The target was a bacterial plasmid stabilization protein: MNKLVLSPSFRKAYKKIVGKIPLLQEQIDSSIKLLEKDIYDVKLKTHKLSGDLLGCYACSCGYDCRIIFTVEENNNNQTILLITIGTHDEVY

The starting antibody Fv, numbered sequentially along each chain, was: VH: EVQLVESGPGLVKPSETLSLTCTVSRFSSGSYLDTWIRQPPGKGLEWIGGIHYNGTIQYSSWAKSRVTISVDTSKNQFSLKLSSVTAADTAVYYCAREEKDPETDDIKSFLWGQGTLVTVSS VL: DIQMTQSPSSLSASVGDRVTITCQSIKSSEYLRVGWYQQKPGKAPKLLIYEASKLYSGVPSRFSGSGSGTDFTLTISSLQPEDFATYYCAGRLSGLPIFTFGQGTKVEIK

All structures were modelled, and the effect of each swap on binding was computed rather than measured.

VH S31->T with VH H52->D: predicted binding improved greatly over the starting design. In CDR-H2, H52 had lain against target G62 and Y63 and hydrogen-bonded to the Y63 backbone. D52 bonded to target Q27 instead, while T31 in CDR-H1, where serine had only grazed Y63, took over the backbone bond. VH Y53 also gained a bond to the backbone of target G62, although backbone bonds from VH E98 and E103 were lost. The swaps may have complemented each other, but their shares could not be separated. This variant became the parent.

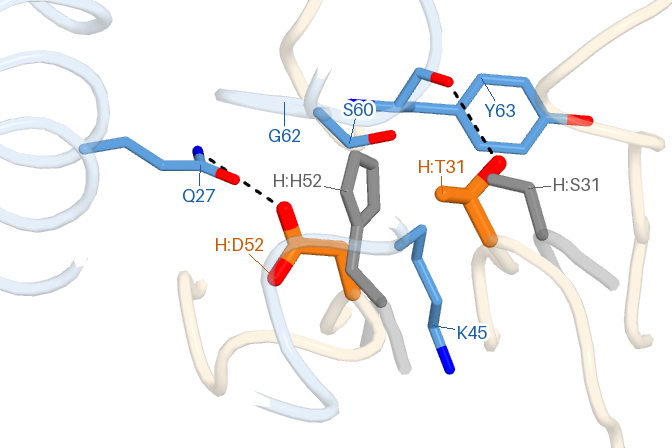
VH H52->D and S31->T near target Q27, G62 and Y63, with old side chains gray, new ones orange and target residues blue. Dashes in these pictures mark polar contacts in a single prediction; the discussion ignores those that don't recur across predictions.

The binder bearing VH E103->Y was predicted to fall far short of the parent. The CDR-H3 glutamate had rested against target H47. With a bulky, neutral ring in its place, the complex could not be modelled reliably, so the cause remained unclear.

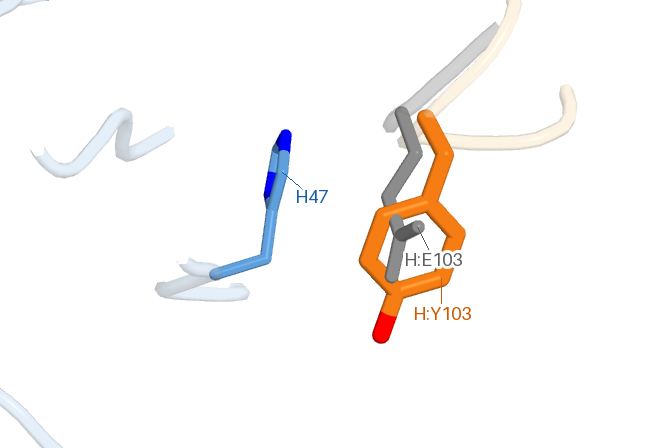
VH E103->Y beside target H47.

Carrying VL Y31->D, the binder was severely impaired in predicted binding. This CDR-L1 tyrosine had touched target I17, K20, I21, T87 and E90 and hydrogen-bonded to E90. No dependable arrangement emerged for the variant. Aspartate would offer little to the nonpolar surface and would bring a negative charge near E90, either of which could have hurt.

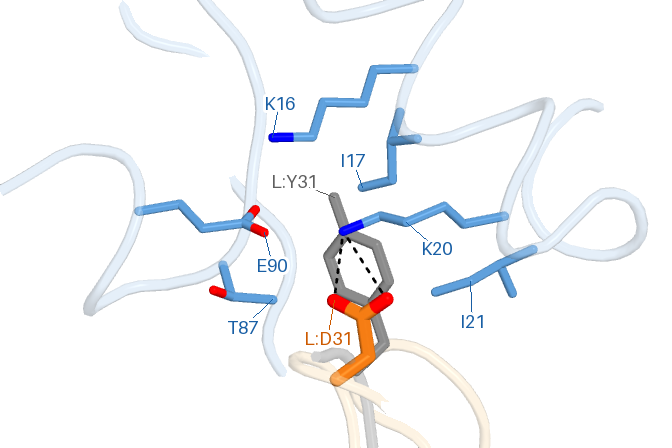
VL Y31->D among target K16, I17, K20, I21, T87 and E90.

VH S29->H with VL S94->R: computed binding deteriorated sharply against the parent. The backbone of S29 in CDR-H1 had bonded to target K45, and S94 in CDR-L3 to target D64. Arginine might seem a natural partner for that aspartate, but the binder's placement became uncertain. Both swaps enlarged a small residue, and neither could be blamed alone.

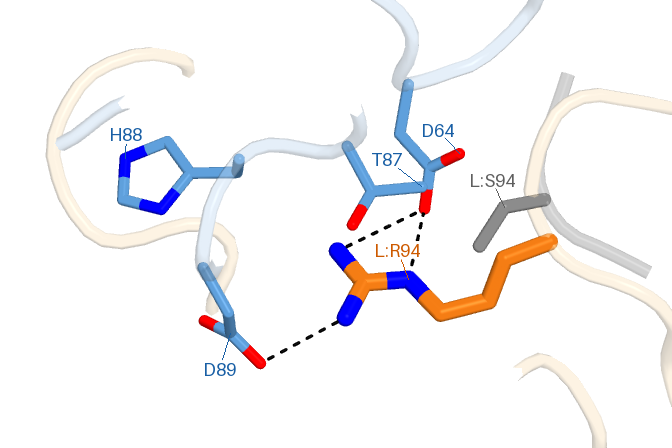
VL S94->R near target D64, T87, H88 and D89.

The variant with VH E98->Y underperformed the parent by a wide margin in the predictions. E98 in CDR-H3 had both leaned on target Y63 and hydrogen-bonded to it. The variant gave no trustworthy structure, but a rigid ring probably could not reproduce the fit and bonding of the flexible carboxylate side chain.

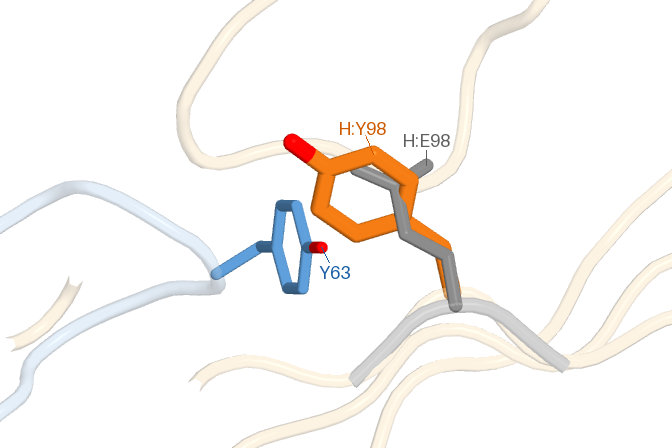
VH E98->Y beside target Y63, with the variant laid onto the parent's pose.

With VL Y31->G, the binder was expected to bind less well than the parent. The tyrosine's broad contact and its bond to target E90 shrank to a glancing touch on I21. A new salt bridge from VL E30 to target K20 apparently did not compensate. Since glycine added no charge, the loss of the tyrosine itself seemed costly, though the milder penalty than with aspartate suggested that the replacement mattered too.

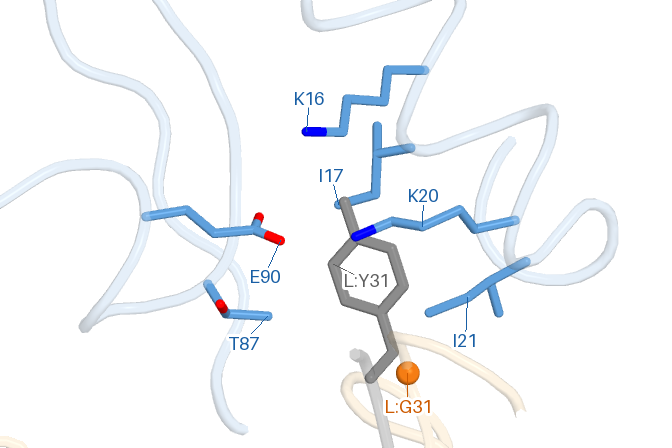
VL Y31->G among target K16, I17, K20, I21, T87 and E90.

VH L33->A: predicted binding fell steeply. Both side chains at this CDR-H1 position touched target Y63, but a methyl group offers an aromatic ring much less surface than leucine does. VH Y53 also lost its close fit against target G62, and VH D105 came near the like-charged target D64. The leucine may therefore have supported the surrounding interface as well.

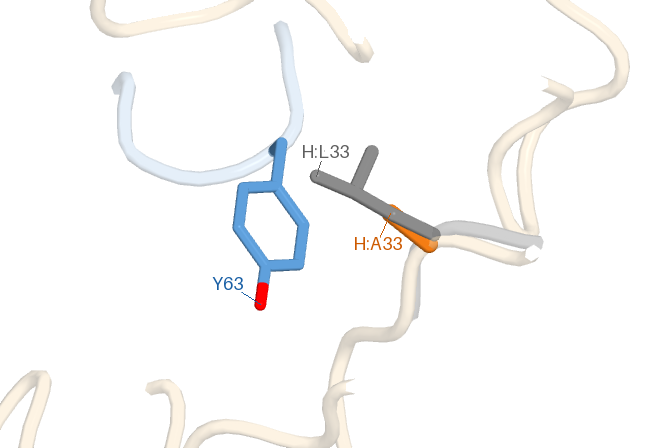
VH L33->A beside target Y63.

The binder bearing VH L33->W also trailed the parent in modelled binding, though less severely. Tryptophan kept the contact with target Y63, while VH N54 lost its bond to target Q27. With both a smaller and a larger residue faring worse, the position appeared to depend on shape more than on sheer hydrophobic area.

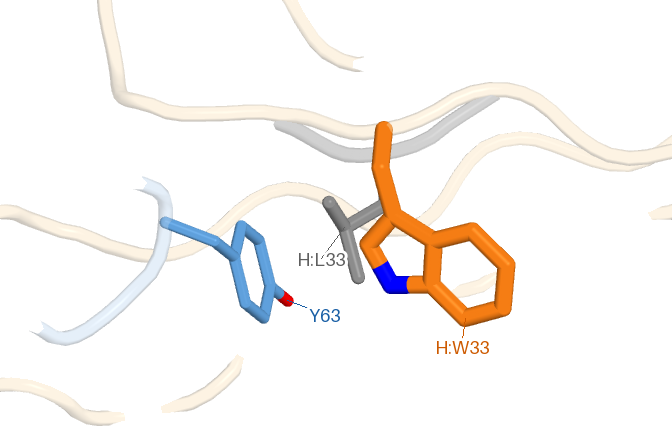
VH L33->W beside target Y63.

Carrying VL G95->N, the binder was much weaker by prediction. The CDR-L3 glycine had bonded to target D64 through its backbone. Asparagine touched target L24, D64 and C65 and bonded to the C65 backbone, but VH T31 lost its bond to the backbone of target Y63, and VH D105 and VL E51 approached target acids. The new contacts may have come at the price of crowding the binder out of position.

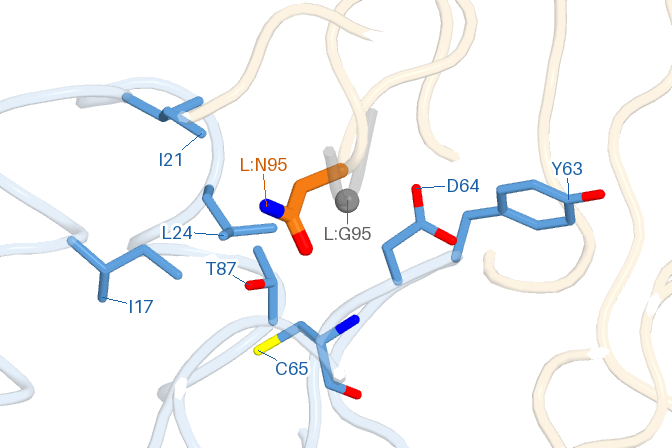
VL G95->N near target I21, L24, Y63, D64 and C65.

VH L33->F with VL Y31->A: computed binding dropped far below the parent's. Phenylalanine still met target Y63, but alanine retained only I21 from the patch the tyrosine had covered. VH contacts with target Q27, K45 and H47 were also lost, despite gains at D64 and R66. Both positions had already proved sensitive, so either swap could have contributed.

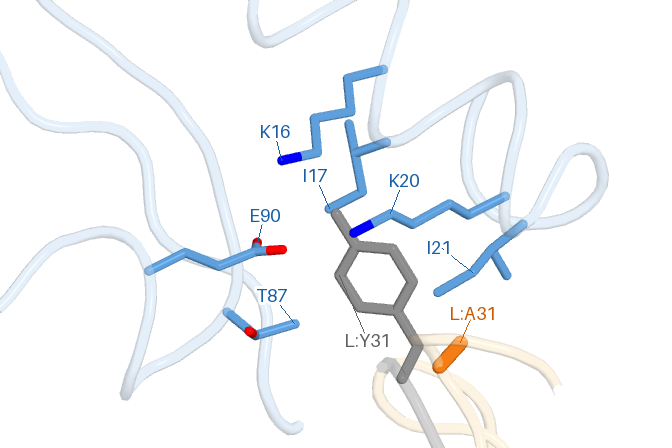
VL Y31->A among target K16, I17, K20, I21, T87 and E90.

The variant with VH D52->E and VH Y53->I was predicted to underperform the parent. The longer acid kept the bond to target Q27, but neighboring VH N54 and T56 lost theirs. Isoleucine merely brushed Q27, giving up the tyrosine's contact with target K45 and its bond to the G62 backbone. VH T31 also lost its bond to the target Y63 backbone. Together the swaps seemed to loosen the polar network around CDR-H2.

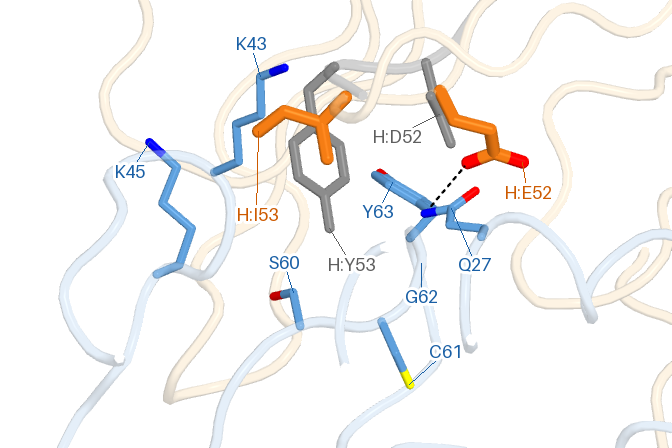
VH Y53->I and D52->E near target Q27, K45, S60, G62 and Y63.

With VH Y32->V and VH E98->V, the binder was heavily impaired in expected binding. Y32 in CDR-H1 had only skimmed target Y63, whereas E98 had hydrogen-bonded to it, which a valine side chain cannot do. The resulting model was too uncertain to interpret. The loss echoed the earlier swap at E98, although a role for Y32 in supporting its loop could not be excluded.

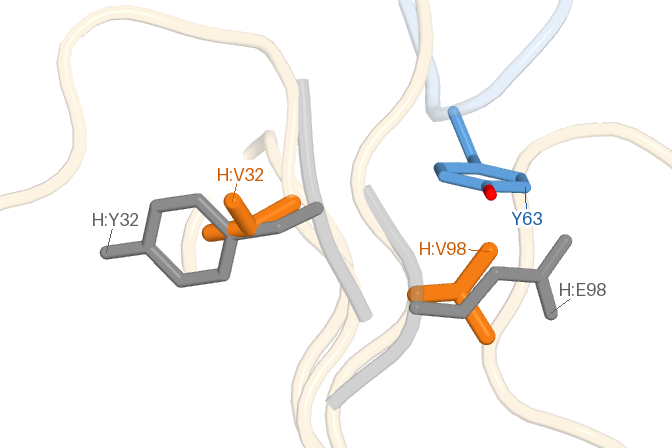
VH E98->V and Y32->V beside target Y63, with the variant laid onto the parent's pose.

VH K100->R: predicted binding improved. The CDR-H3 lysine had lain against target Y63 and formed a salt bridge with D64. Arginine kept the Y63 contact and hydrogen-bonded to that residue in place of the bridge, and VH T31 also settled against Y63. The flat guanidinium group may suit an aromatic neighbor well enough to outweigh the lost bridge and the lost loop contacts with target K45 and H47. This variant became the parent.

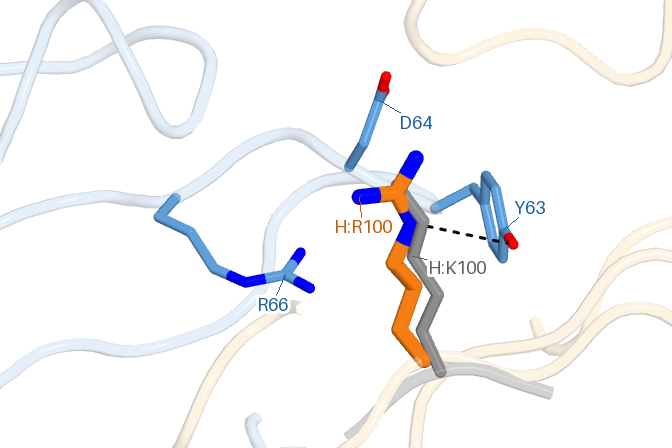
VH K100->R near target Y63, D64 and R66.

The binder bearing VH L33->I and VL G95->S outperformed that parent in the predictions. Isoleucine preserved a medium-sized aliphatic contact with target Y63. Serine touched target L24 and D64 and bonded to the backbones of D64 and C65, plausibly providing what asparagine had offered with less bulk. VH R100 exchanged its bond to Y63 for a salt bridge with D64, while nearing the like-charged target R66. Neither swap was tested alone, and both were carried forward.

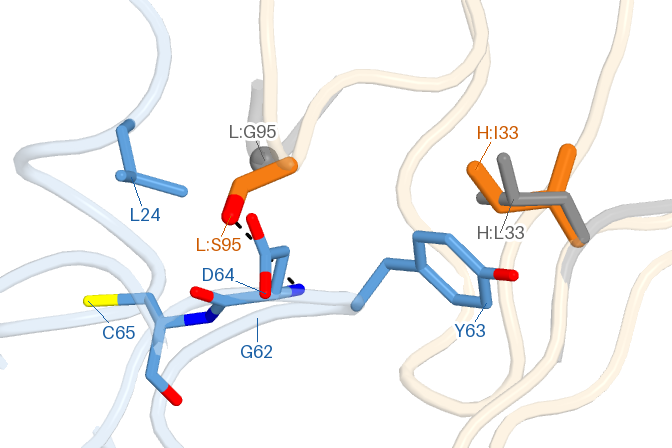
VL G95->S and VH L33->I near target L24, G62, Y63, D64 and C65.

Carrying VH N54->A, the binder was improved in computed binding. This CDR-H2 swap gave up a hydrogen bond to target Q27, leaving only slight contact with Q27 and K43. However, VH Y53 gained contact with target S60, and VL S95 made a backbone-to-backbone bond with target Y63. The asparagine may have been redundant, since VH D52 and T56 also engaged Q27, and its removal may have let the loops seat better. This variant became the parent.

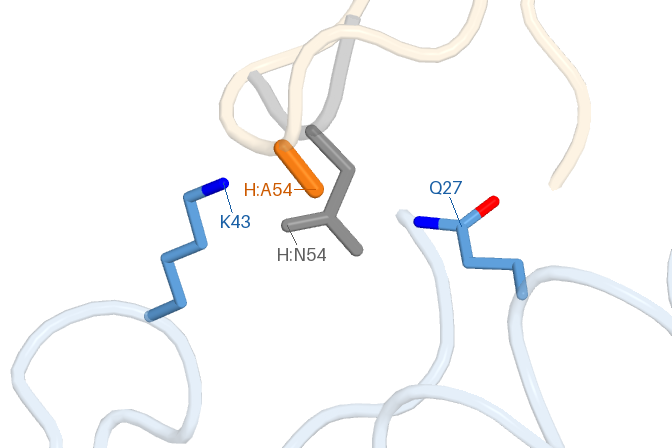
VH N54->A near target Q27 and K43.

VH Y53->K with VL L93->F: predicted binding declined drastically. Y53 had covered target K45, S60 and G62, and L93 in CDR-L3 had met target I21. The variant could not be placed with any certainty. Lysine near K45 might have been repelled, or phenylalanine might have been too large beside I21.

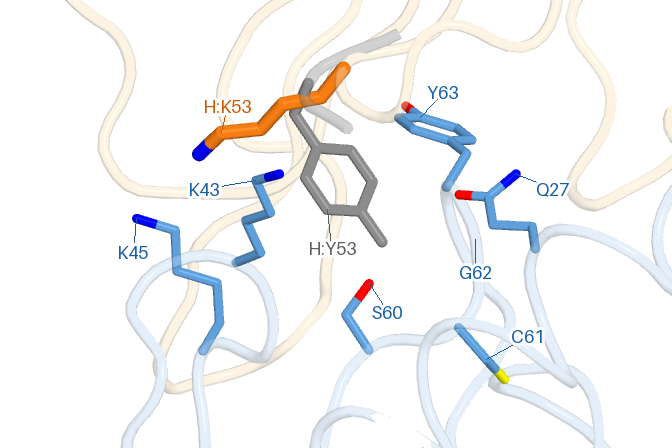
VH Y53->K near target K43, K45, S60, G62 and Y63.

The variant with VL Y31->Q and VL S95->I was computed to bind far worse than the parent. Glutamine kept only target I21 among the tyrosine's partners. Isoleucine reached target I21, L24 and C65 but lost the serine's bonds to the Y63 and C65 backbones, and VH D52 let go of target Q27. The result was consistent with a need for a ring at VL 31 and a small residue at VL 95, without isolating either.

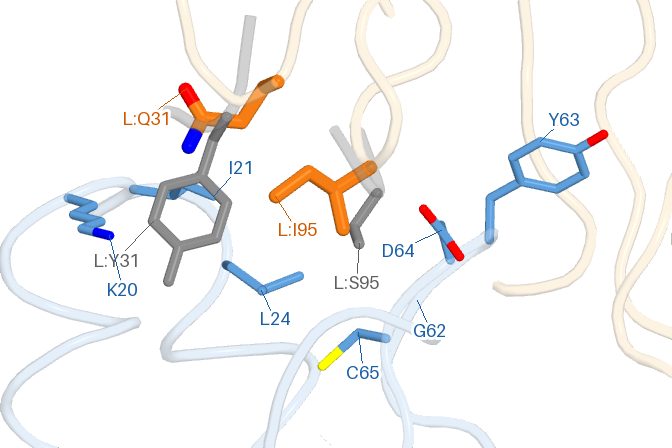
VL S95->I and Y31->Q near target K20, I21, L24, Y63, D64 and C65.

The best design combined VH S31->T, L33->I, H52->D, N54->A and K100->R with VL G95->S. It was predicted to bind far better than the start, with a confidently modelled interface.

Its sequence was: VH: EVQLVESGPGLVKPSETLSLTCTVSRFSSGTYIDTWIRQPPGKGLEWIGGIDYAGTIQYSSWAKSRVTISVDTSKNQFSLKLSSVTAADTAVYYCAREERDPETDDIKSFLWGQGTLVTVSS VL: DIQMTQSPSSLSASVGDRVTITCQSIKSSEYLRVGWYQQKPGKAPKLLIYEASKLYSGVPSRFSGSGSGTDFTLTISSLQPEDFATYYCAGRLSSLPIFTFGQGTKVEIK

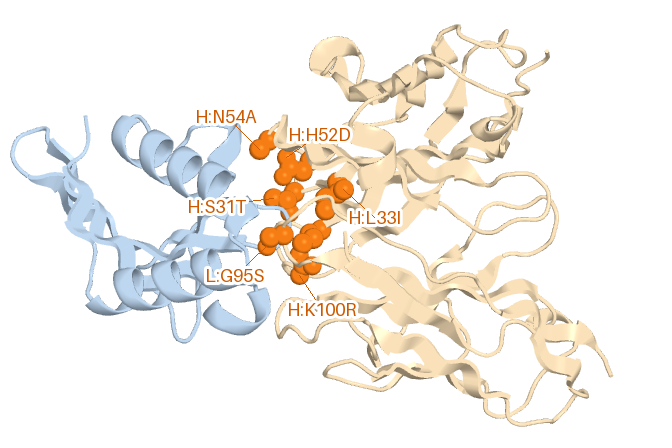
The final complex, with the target pale blue, the binder pale orange and side chains that differ from the start as orange spheres.

The predictions favored a binder that enclosed the target loop around Y63 and D64. The best arrangement had threonine at VH 31 bonding to the loop's backbone, a medium aliphatic residue at VH 33, glutamate at VH 98 and arginine at VH 100. From the other chain, serines at VL 94 and 95 supplied compact hydrogen-bonding groups.

Around this center, the predictions favored tyrosine at VL 31 across target K20, I21, T87 and E90, and the best design kept tyrosine at VH 53 over target K45, S60 and G62. VH D52 and T56 served target Q27, with alanine preferred to asparagine at VH 54. VL L93 and L96 covered the hydrophobic patch around target I21, and VH D105 paired with target R66, although VL L96 and VH D105 were never varied.

The changes to avoid were replacing VL Y31 or VH E98, putting alanine or an aromatic ring at VH 33, placing tyrosine at VH 103, and going larger than serine at VL 95. Modelled binding gained from modest adjustments of size and bonding geometry, and an added contact was no guarantee of improvement.